# Tuning an antibody interface against a TfoX C-terminal domain

This site asks a binder to cover exposed aliphatic and aromatic side chains while also accommodating the amides and charges of both signs scattered around them. The target is a TfoX C-terminal domain-containing protein from the Bacteroidota/Chlorobiota group, and the binder is an antibody Fv. All structures and outcomes are computed, and none has been tested experimentally.

Target: MSKKKIKNTALQKIKNLGPVSTIWLNSIDVHTIDDIKKLGPIVIYHMLKAHGYNVNILMVYALQGAIMDCHWNEIPDKLKKEFQKEIKNNSMKFI

Starting design: VH: EVQLQQSGAELVRAGSSVKMSCKASGYTFTDHIMNWVKQRPGQGLEWIGYIFPSSGRTKYNEKFKGKTTLTVDKSSSTAYMQLRSLTSEDSAVYFCARTPKLFEDGSLNYWGQGTTLTVSS VL: DIQMTQTTSSLSASLGDRVTISCRASQDIYGGLNWYQQKPDGTVKLLIYYANNLASGVPSRFSGSGSGTDYSLTISNLEQEDIATYFCQQLLEKPYTFGGGTKLEIK

Computed backbone of the complex, before any changes:
């Protein structure tokens, strides 16, 4: 059995994602791009932090870029600012 | 083994242009963004911009727009930086550096050895 | 632009010491920060990515910490090979600015 046991999940082939992030996402039961779209980058970020992974806002950018099929460096500046504001406000603490 | 081999030192006249190169080996050239960084003697580092080798798309630090042009030649796995209208303020060591992949495969950031540019009057 | 400040430009320490190098951002950068080592011969390598992740092949005596605007690089048990200049860089937004550097000397 090769390292491809994960079997080319949508995650490994998606821009900004790969074997490392796929392992992390699978550990919180996120397996497809549709799962990422459904939950959204901010929710996933908090789930990864709660699961013990040391993630920061760049993971949010990577996930958003995966949704948009663009490199995380190319996420629109307005959207980056919205994510920064959302992380700073700790909106997920009340869920 | 990943290597970024930069072209040799340049001595050029003020007002002219120079084009320096960064040849990549040991990885798939089109898989990583290539950055360029300026270091003036005894000073810190300045990010100039980057280029996507796959498409040739660029982004520049606003300070370097109009001064610099980044290009690639995919067939030779080489990135280029051209500086125009040279002044003494352009005398520096210039590095190329590939971006590591964010949580993808763990591939590292690597820097070229630097190209020293000296601009004379 | 986000300014990155390393207020200590030069630092002297003894072999075996624990050293902390500081980097302050002009605004919250949410952990989007790298640390680099530039050896005296000019070669540069990544030490820490995203504030506190050790780059592959870097000795475990290096560690990163911090959040918000204040970040630190810690080197425990200093060795002769650690003579270098250390730079931080923010990756939050363009232009991706660097700190002024901290030159570490062993004495």
């Amino acid at each position: 059995m090769s390292k491809k046991k994960i079997k080319n999940t949508a995650l490994q082939k998606i821009k900004n994602l790969g074997p490392v992030s796929t392992i992390w996402l699978n550990s919180i039961d996120v397996h497809t791009i549709d799962d990422i779209k459904k939950l959204g980058p901010i929710v996933i970020y908090h789930m990864l932090k709660a699961h013990g992974y040391n993630v920061n806002i760049l993971m949010v950018y990577a996930l958003q870029g995966a949704i948009m099929d663009c490199h995380w460096n190319e996420i629109p500046d307005k959207l980056k600012k919205e994510f920064q504001k959302e992380i700073k406000n700790n909106s997920m603490k009340f869920i | 083994e990943v290597q970024l081999q930069q072209s040799g030192a340049e001595l050029v006249r003020a007002g002219s242009s120079v084009k320096m190169s960064c040849k990549a080996s040991g990885y798939t050239f089109t898989d990583h963004i290539m950055n360029w960084v300026k270091q003036r003697p005894g000073q810190g580092l300045e990010w100039i911009g980057y280029i996507f080798p796959s498409s040739g798309r660029t982004k520049y630090n606003e300070k370097f727009k109009g001064k610099t042009t980044l290009t690639v030649d995919k067939s030779s796995s080489t990135a280029y930086m051209q500086l125009r209208s040279l002044t003494s303020e352009d005398s520096a060591v210039y590095f190329c550096a590939r971006t590591p992949k964010l949580f993808e495969d763990g591939s590292l950031n690597y820097w070229g050895q630097g190209t020293t540019l000296t601009v004379s009057s | 632009d986000i300014q990155m400040t390393q207020t200590t430009s030069s630092l002297s320490a003894s072999l075996g010491d624990r050293v902390t190098i500081s980097c302050r951002a002009s605004q919250d950068i949410y952990g989007g920060l790298n640390w680099y080592q530039q050896k005296p011969d000019g070669t540069v390598k990544l030490l820490i990515y995203y504030a506190n992740n050790l780059a592959s092949g870097v000795p475990s005596r290096f560690s990163g910490s911090g959040s918000g605007t204040d970040y630190s690089l810690t080197i425990s048990n200093l060795e002769q090979e650690d003579i270098a200049t250390y730079f931080c860089q923010q990756l939050l937004e363009k232009p991706y600015t660097f700190g002024g550097g901290t030159k570490l000397e062993i004495k």

H: and L: mark the binder's heavy and light chains, and unprefixed residues belong to the target. Numbering is sequential along each chain. Each round edits the current lead, initially the starting design, and is compared with it.

## Round 1

H:Tyr50Glu is expected to hurt badly. The CDR-H2 tyrosine rests against Asn73 and hydrogen-bonds to Glu74, whereas the variant has no reliable binding geometry. Glutamate probably both removes the ring contact and repels Glu74. The edit is dropped.

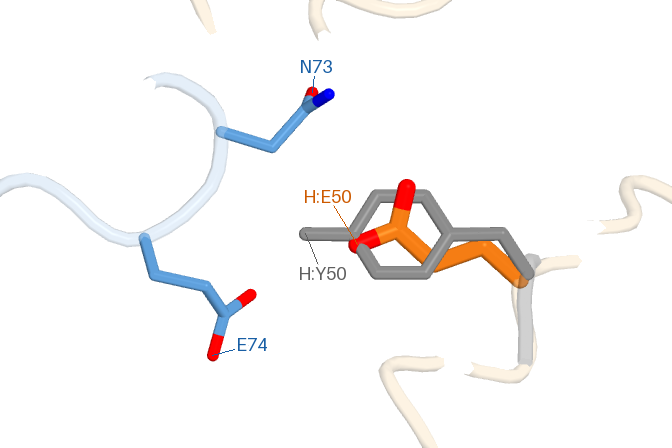
H:Tyr50Glu overlaid on the earlier pose near Asn73 and Glu74, with the old side chain gray, the new one orange and target residues blue. In every panel, a dashed line is a polar contact in that particular model; the text goes by what most predictions agree on, which may be fewer bonds.

## Round 2

H:Tyr50Phe, H:Phe103Gln, H:Gly106Pro and L:Ile29Val are together predicted to be strongly deleterious. They remove the hydroxyl facing Glu74 and the CDR-H3 ring lying on Trp24 and Met59, and alter two marginal positions. The model cannot place the variant with confidence or single out a cause, and the lead stands.

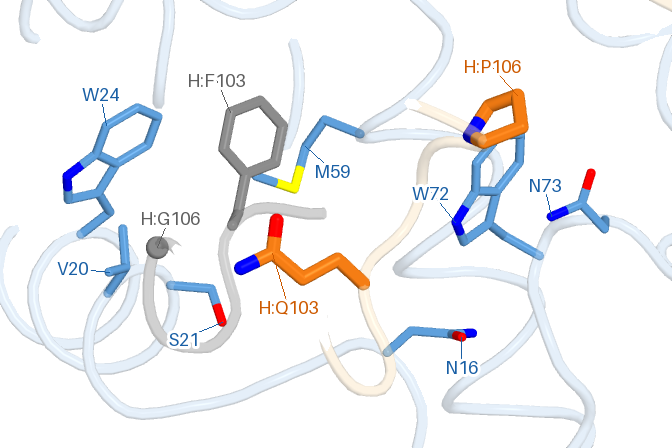
H:Phe103Gln and H:Gly106Pro overlaid on the earlier pose near Val20, Ser21, Trp24 and Met59.

## Round 3

Pairing L:Gln27Tyr with L:Tyr30His is expected to hurt severely. In CDR-L1, L:Gln27 only grazes Gln84, but L:Tyr30 lies against Ile57, Gln84 and Lys88 and hydrogen-bonds to the Gln84 backbone. No dependable complex emerges, perhaps because histidine is too small and polar for that surface. Neither edit is kept.

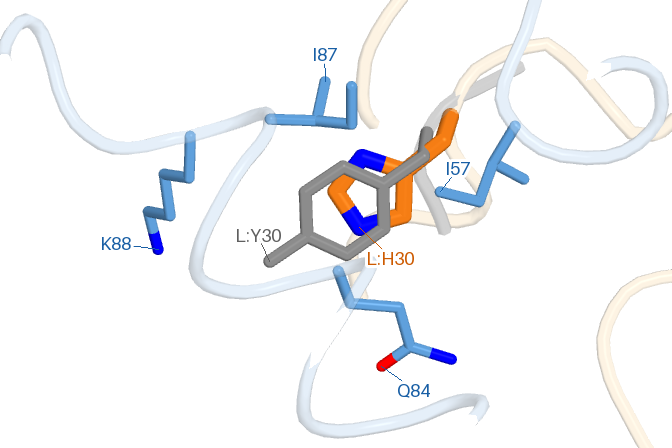
L:Tyr30His beside Ile57, Gln84, Ile87 and Lys88.

## Round 4

For H:Ile33Val with L:Tyr30His, the prediction is strongly deleterious. Valine shortens the CDR-H1 side chain touching His71, and the pose is again uncertain. The histidine, shared with round 3, is the likelier cause, though it is never tested alone. The lead is unchanged.

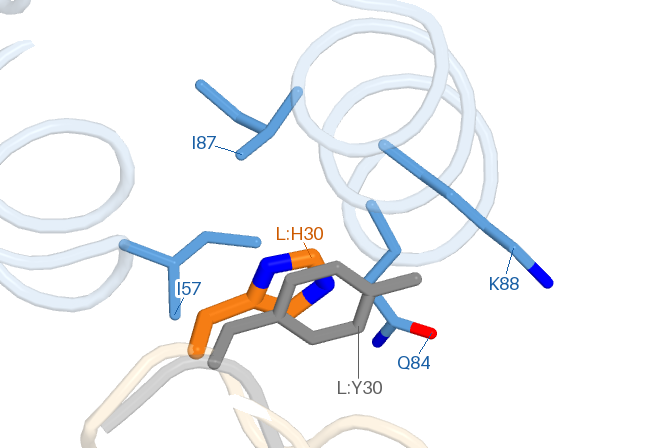
L:Tyr30His overlaid on the earlier pose near Ile57, Gln84, Ile87 and Lys88.

## Round 5

L:Tyr30Phe is predicted to be beneficial. Phenylalanine gives up the hydrogen bond to Gln84 but keeps the other contacts and adds Ile87, while L:Asp28 gains a salt bridge to Lys88. This patch appears to reward a nonpolar ring more than a hydroxyl. The variant becomes the current lead.

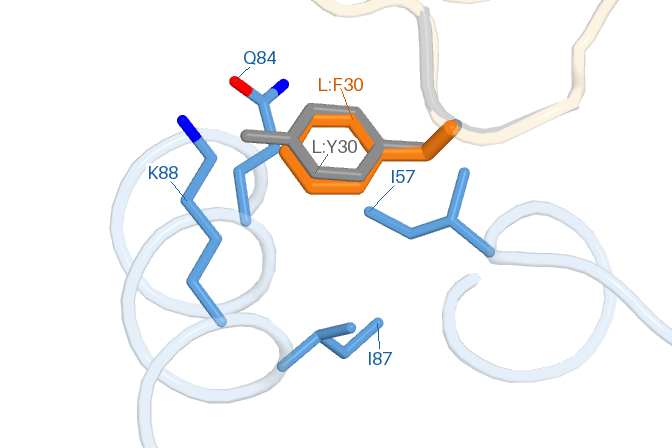
L:Tyr30Phe beside Ile57, Gln84, Ile87 and Lys88.

## Round 6

H:Glu104Leu is expected to hurt substantially. The CDR-H3 glutamate touches Asn16 and Leu17, and its backbone hydrogen-bonds to that of Val20. Leucine could in principle keep that bond, yet no trustworthy pose results, suggesting that the polar side chain itself matters. Glutamate stays.

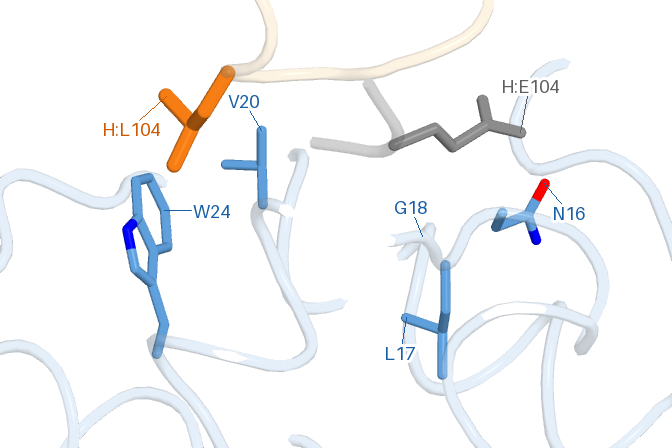
H:Glu104Leu overlaid on the earlier pose near Asn16, Leu17, Gly18 and Val20.

## Round 7

The combination of H:Phe52Leu, H:Glu104Leu and H:Asp105Asn is predicted to be highly deleterious. It removes a CDR-H2 ring from His71 and Glu74 and a charge near Pro19 and Val20, and the pose is unresolved. H:Glu104Leu does comparable harm alone, so little is learned about its partners. All are discarded.

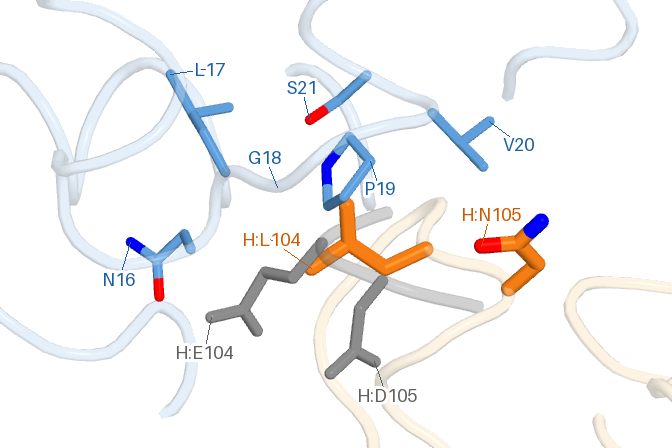
H:Glu104Leu and H:Asp105Asn beside Asn16, Leu17, Pro19 and Val20.

## Round 8

H:Phe103Thr with L:Asn53Asp is expected to hurt considerably. Threonine still hydrogen-bonds to Ser21 and touches Met59, but loses Trp24 and Leu58. The salt bridges from H:Arg57 to Glu74 and L:Asp28 to Lys88 also disappear. Position L:53 merely brushes Asn54 either way, making the lost ring the likelier explanation. The lead holds.

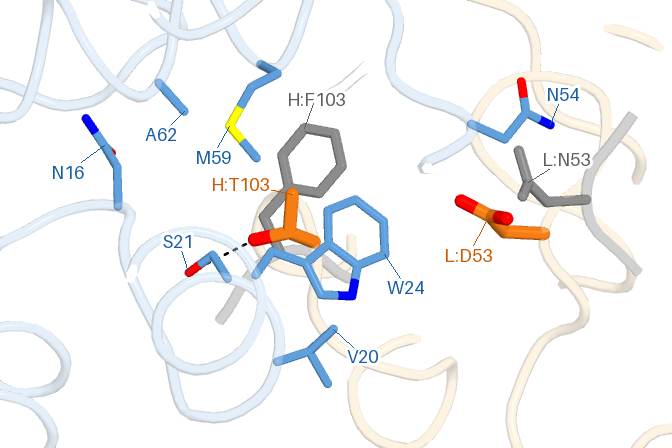
H:Phe103Thr and L:Asn53Asp with Ser21, Trp24, Asn54 and Met59.

## Round 9

A strongly deleterious effect is predicted for H:Tyr50Asp with H:Gly106Leu. As in round 1, an acid replaces the tyrosine facing Glu74 and no credible pose remains. Charge repulsion is plausible, although added bulk near Val20 may contribute. Both edits are dropped.

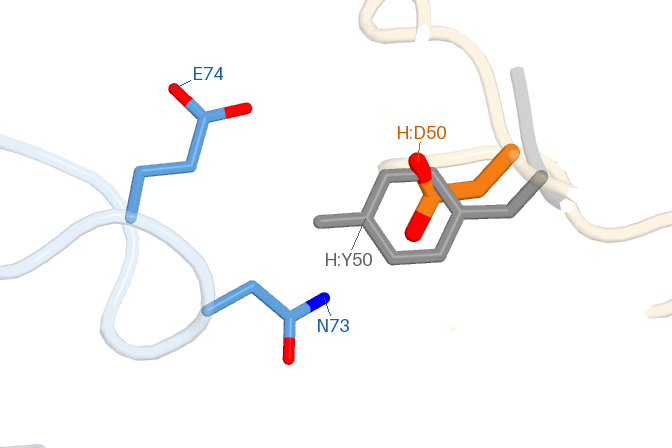
H:Tyr50Asp beside Asn73 and Glu74.

## Round 10

L:Phe30Glu, L:Gly31Asn, L:Tyr50Leu and L:Leu92Phe are jointly expected to hurt badly. They put a charge by Ile57 and Ile87, replace the glycine whose backbone bonds to Asn56, remove a ring from Leu58 and add bulk by Tyr61. The placement is too uncertain to separate these effects, and none is retained.

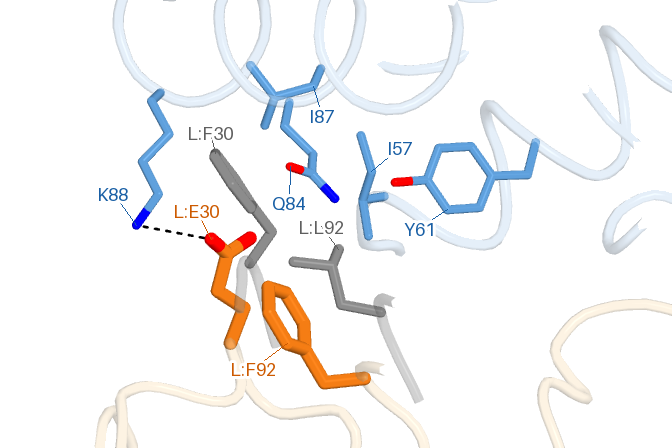
L:Phe30Glu and L:Leu92Phe beside Ile57, Tyr61, Gln84 and Ile87.

## Round 11

L:Lys94Asn is predicted to be deleterious. The CDR-L3 lysine sits near the like charge of Lys80 but hydrogen-bonds to the Asn73 backbone. Asparagine makes no lasting contact, and the interactions of L:Phe30 with Ile87 and L:Asn52 with Asn54 also lapse. Lysine's reach apparently outweighs the repulsion, and it stays.

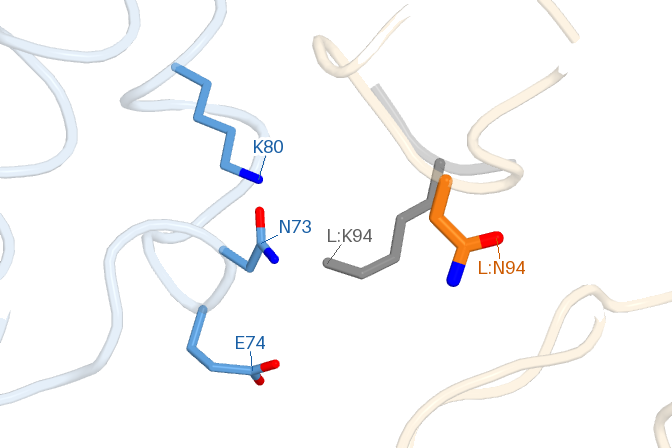
L:Lys94Asn with Asn73, Glu74 and Lys80.

## Round 12

H:Phe52Tyr, H:Glu104Asp and L:Leu92Gly together are expected to hurt severely. They add a hydroxyl near His71 and Glu74, shorten the acid by Asn16 and Leu17, and strip away the side chain covering Ile57, Tyr61 and Gln84. With no reliable pose, the cause is unresolved. The lead is unchanged.

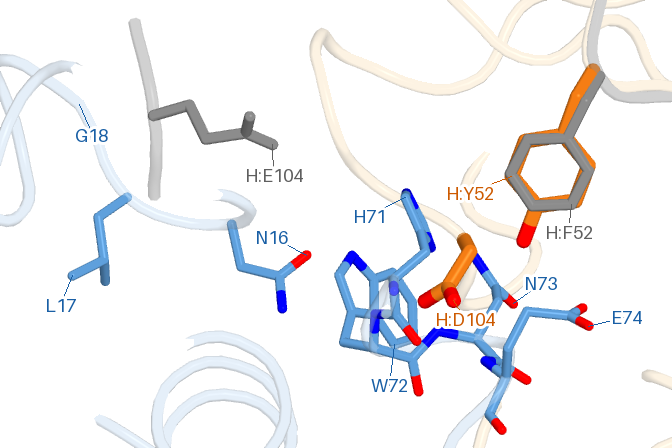
H:Glu104Asp and H:Phe52Tyr overlaid on the earlier pose near Asn16, Leu17, His71 and Glu74.

## Round 13

The set H:Tyr50His, H:Lys59Ala and L:Leu92Gln is predicted to be deleterious. Histidine only skims Asn73, and both heavy-chain positions lose Glu74. Glutamine hydrogen-bonds to Gln84 but gives up Ile57 and Tyr61. The binder shifts, and new contacts elsewhere, including L:Tyr49 with Leu58, seem not to compensate. The set is rejected.

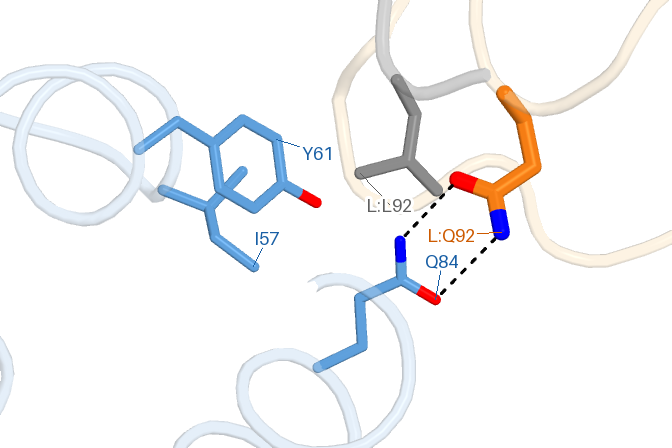
L:Leu92Gln beside Ile57, Tyr61 and Gln84.

## Round 14

H:Tyr50Phe, L:Gly32Met and L:Leu91Phe are expected to hurt greatly. The first removes the hydroxyl that bonds to Glu74, while the others enlarge residues next to Leu58 and may crowd it. No convincing complex is available to distinguish these explanations, and the lead stands.

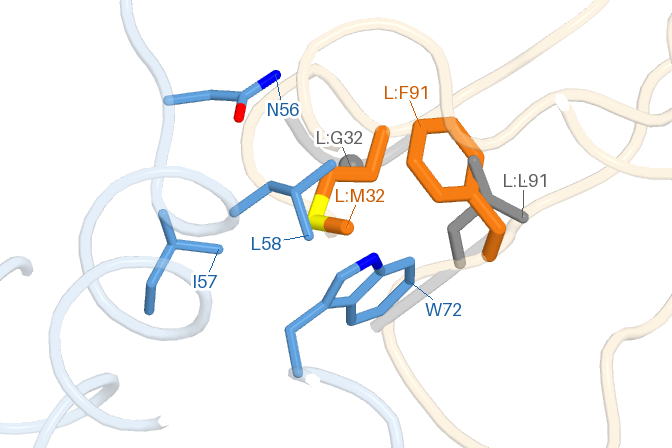
L:Gly32Met and L:Leu91Phe with Asn56, Ile57, Leu58 and Trp72.

## Round 15

On its own, H:Phe103His is predicted to be deleterious. Histidine touches Ser21 and Met59 but loses Trp24, Leu58 and the backbone hydrogen bonds to Ser21. L:Asn52 also releases Asn54. A smaller, more polar ring probably fills this hydrophobic site less well. The edit is not kept.

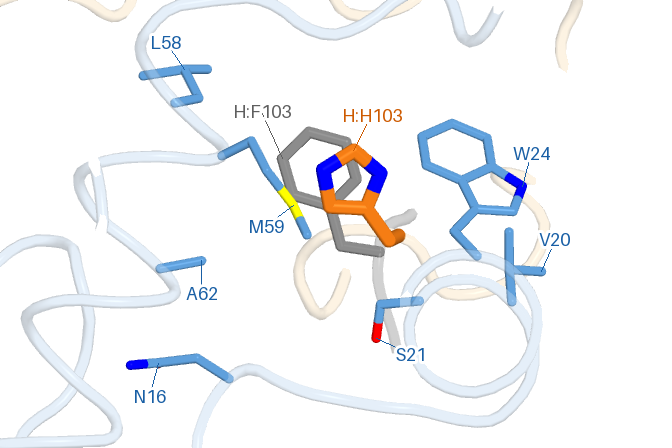
H:Phe103His beside Ser21, Trp24, Leu58 and Met59.

## Round 16

H:Phe52Ile, H:Thr99Glu and H:Phe103Tyr together are expected to help. Isoleucine preserves the contacts with His71 and Glu74. Where threonine hardly reaches Asn73, glutamate hydrogen-bonds to it and to Trp72. Tyrosine keeps Trp24 and Met59, exchanges Leu58 for Val55, and hydrogen-bonds to Asn56 instead of Ser21, which H:Glu104 now engages. The added polar contacts may explain the gain, but no edit is isolated. All three enter the current lead.

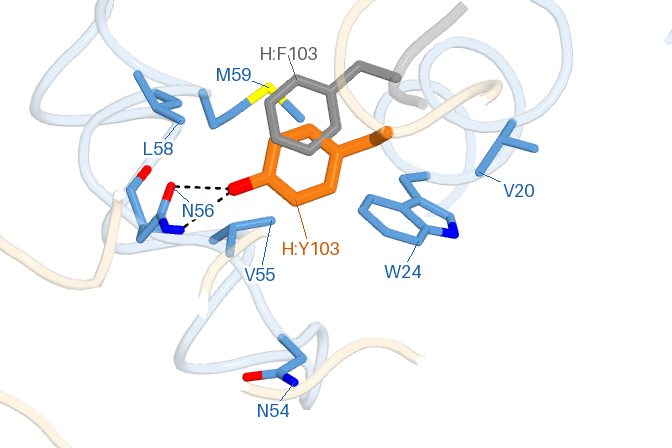
H:Phe103Tyr beside Trp24, Val55, Asn56 and Met59.

## Round 17

H:Ser55Lys with H:Gly106Met is predicted to be beneficial. Neither position, in CDR-H2 and CDR-H3 respectively, has a persistent target contact before or after, so the contacts do not explain the result. Both edits are carried forward.

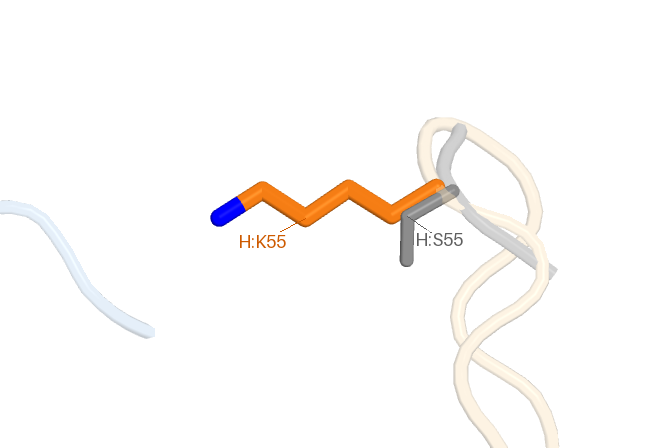
H:Ser55Lys, with no target residue close enough to be drawn.

## Round 18

Combining H:Ile33Val, H:Leu102Ser, L:Gly32Ala and L:Tyr96Phe is expected to help. Valine keeps His71 but releases Asn73. Serine contacts Asn16 and Leu17, whereas leucine touches Leu58, Ala62 and Trp72. Alanine firms up a marginal contact with Leu58, and phenylalanine leans on Asn73 instead of hydrogen-bonding to it.

Elsewhere, H:Pro100 meets Trp72 as H:Glu99 leaves it, and H:Tyr103 gains Leu58 and a backbone hydrogen bond to Asn16. The benefit may reflect a resettled CDR-H3, but cannot be assigned to one edit. All four are adopted.

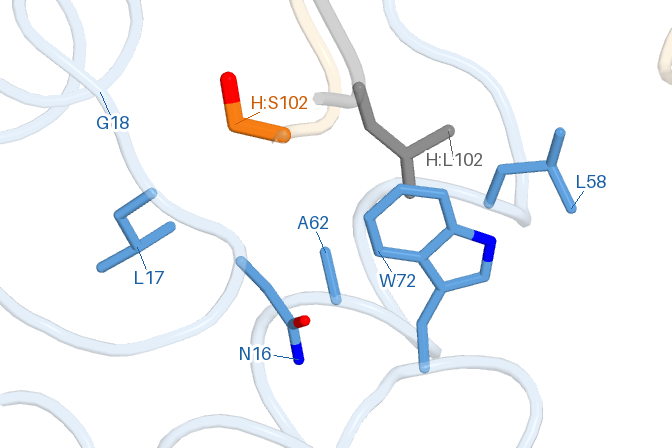
H:Leu102Ser with Asn16, Leu17, Leu58, Ala62 and Trp72.

## Final design

The best design overall carries the edits of rounds 5, 16, 17 and 18. It is predicted to be far better than the start, with a confidently modelled interface.

Final sequence: VH: EVQLQQSGAELVRAGSSVKMSCKASGYTFTDHVMNWVKQRPGQGLEWIGYIIPSKGRTKYNEKFKGKTTLTVDKSSSTAYMQLRSLTSEDSAVYFCAREPKSYEDMSLNYWGQGTTLTVSS VL: DIQMTQTTSSLSASLGDRVTISCRASQDIFGALNWYQQKPDGTVKLLIYYANNLASGVPSRFSGSGSGTDYSLTISNLEQEDIATYFCQQLLEKPFTFGGGTKLEIK

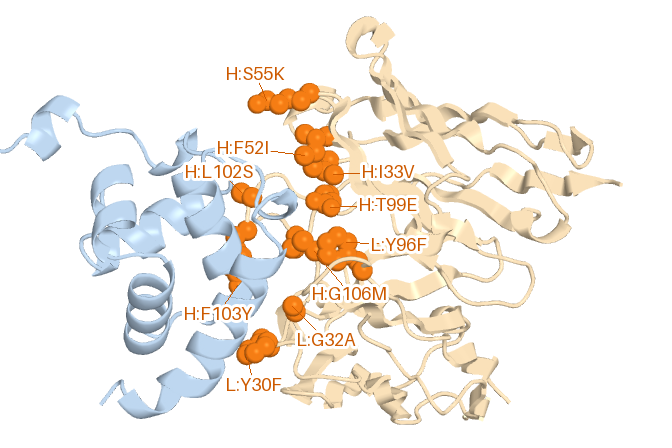
The final complex, with the target pale blue, the binder pale orange and side chains that differ from the start as orange spheres.

## What the predictions favor

The predictions favor large rings on two hydrophobic patches: phenylalanine at L:30 against Ile57 and Ile87, and tyrosine or phenylalanine at H:103 against Trp24, Leu58 and Met59. Leucines at L:91 and L:92 cover Leu58, Ile57 and Tyr61. Alanine fits at L:32, where methionine may be too large.

The polar parts of the site favor matched partners. Glu74 is held by H:Tyr50 and H:Arg57, and the loop and helix start from Gly18 to Ser21 by H:Glu104. L:Lys94 reaches the Asn73 backbone, while L:Asp28 and L:Glu93 pair with Lys88 and Lys81.

The predictions argue against acids at H:50, smaller polar residues at L:30 or H:103, leucine at H:104 and asparagine at L:94. The evidence is firmest where an edit is tested alone.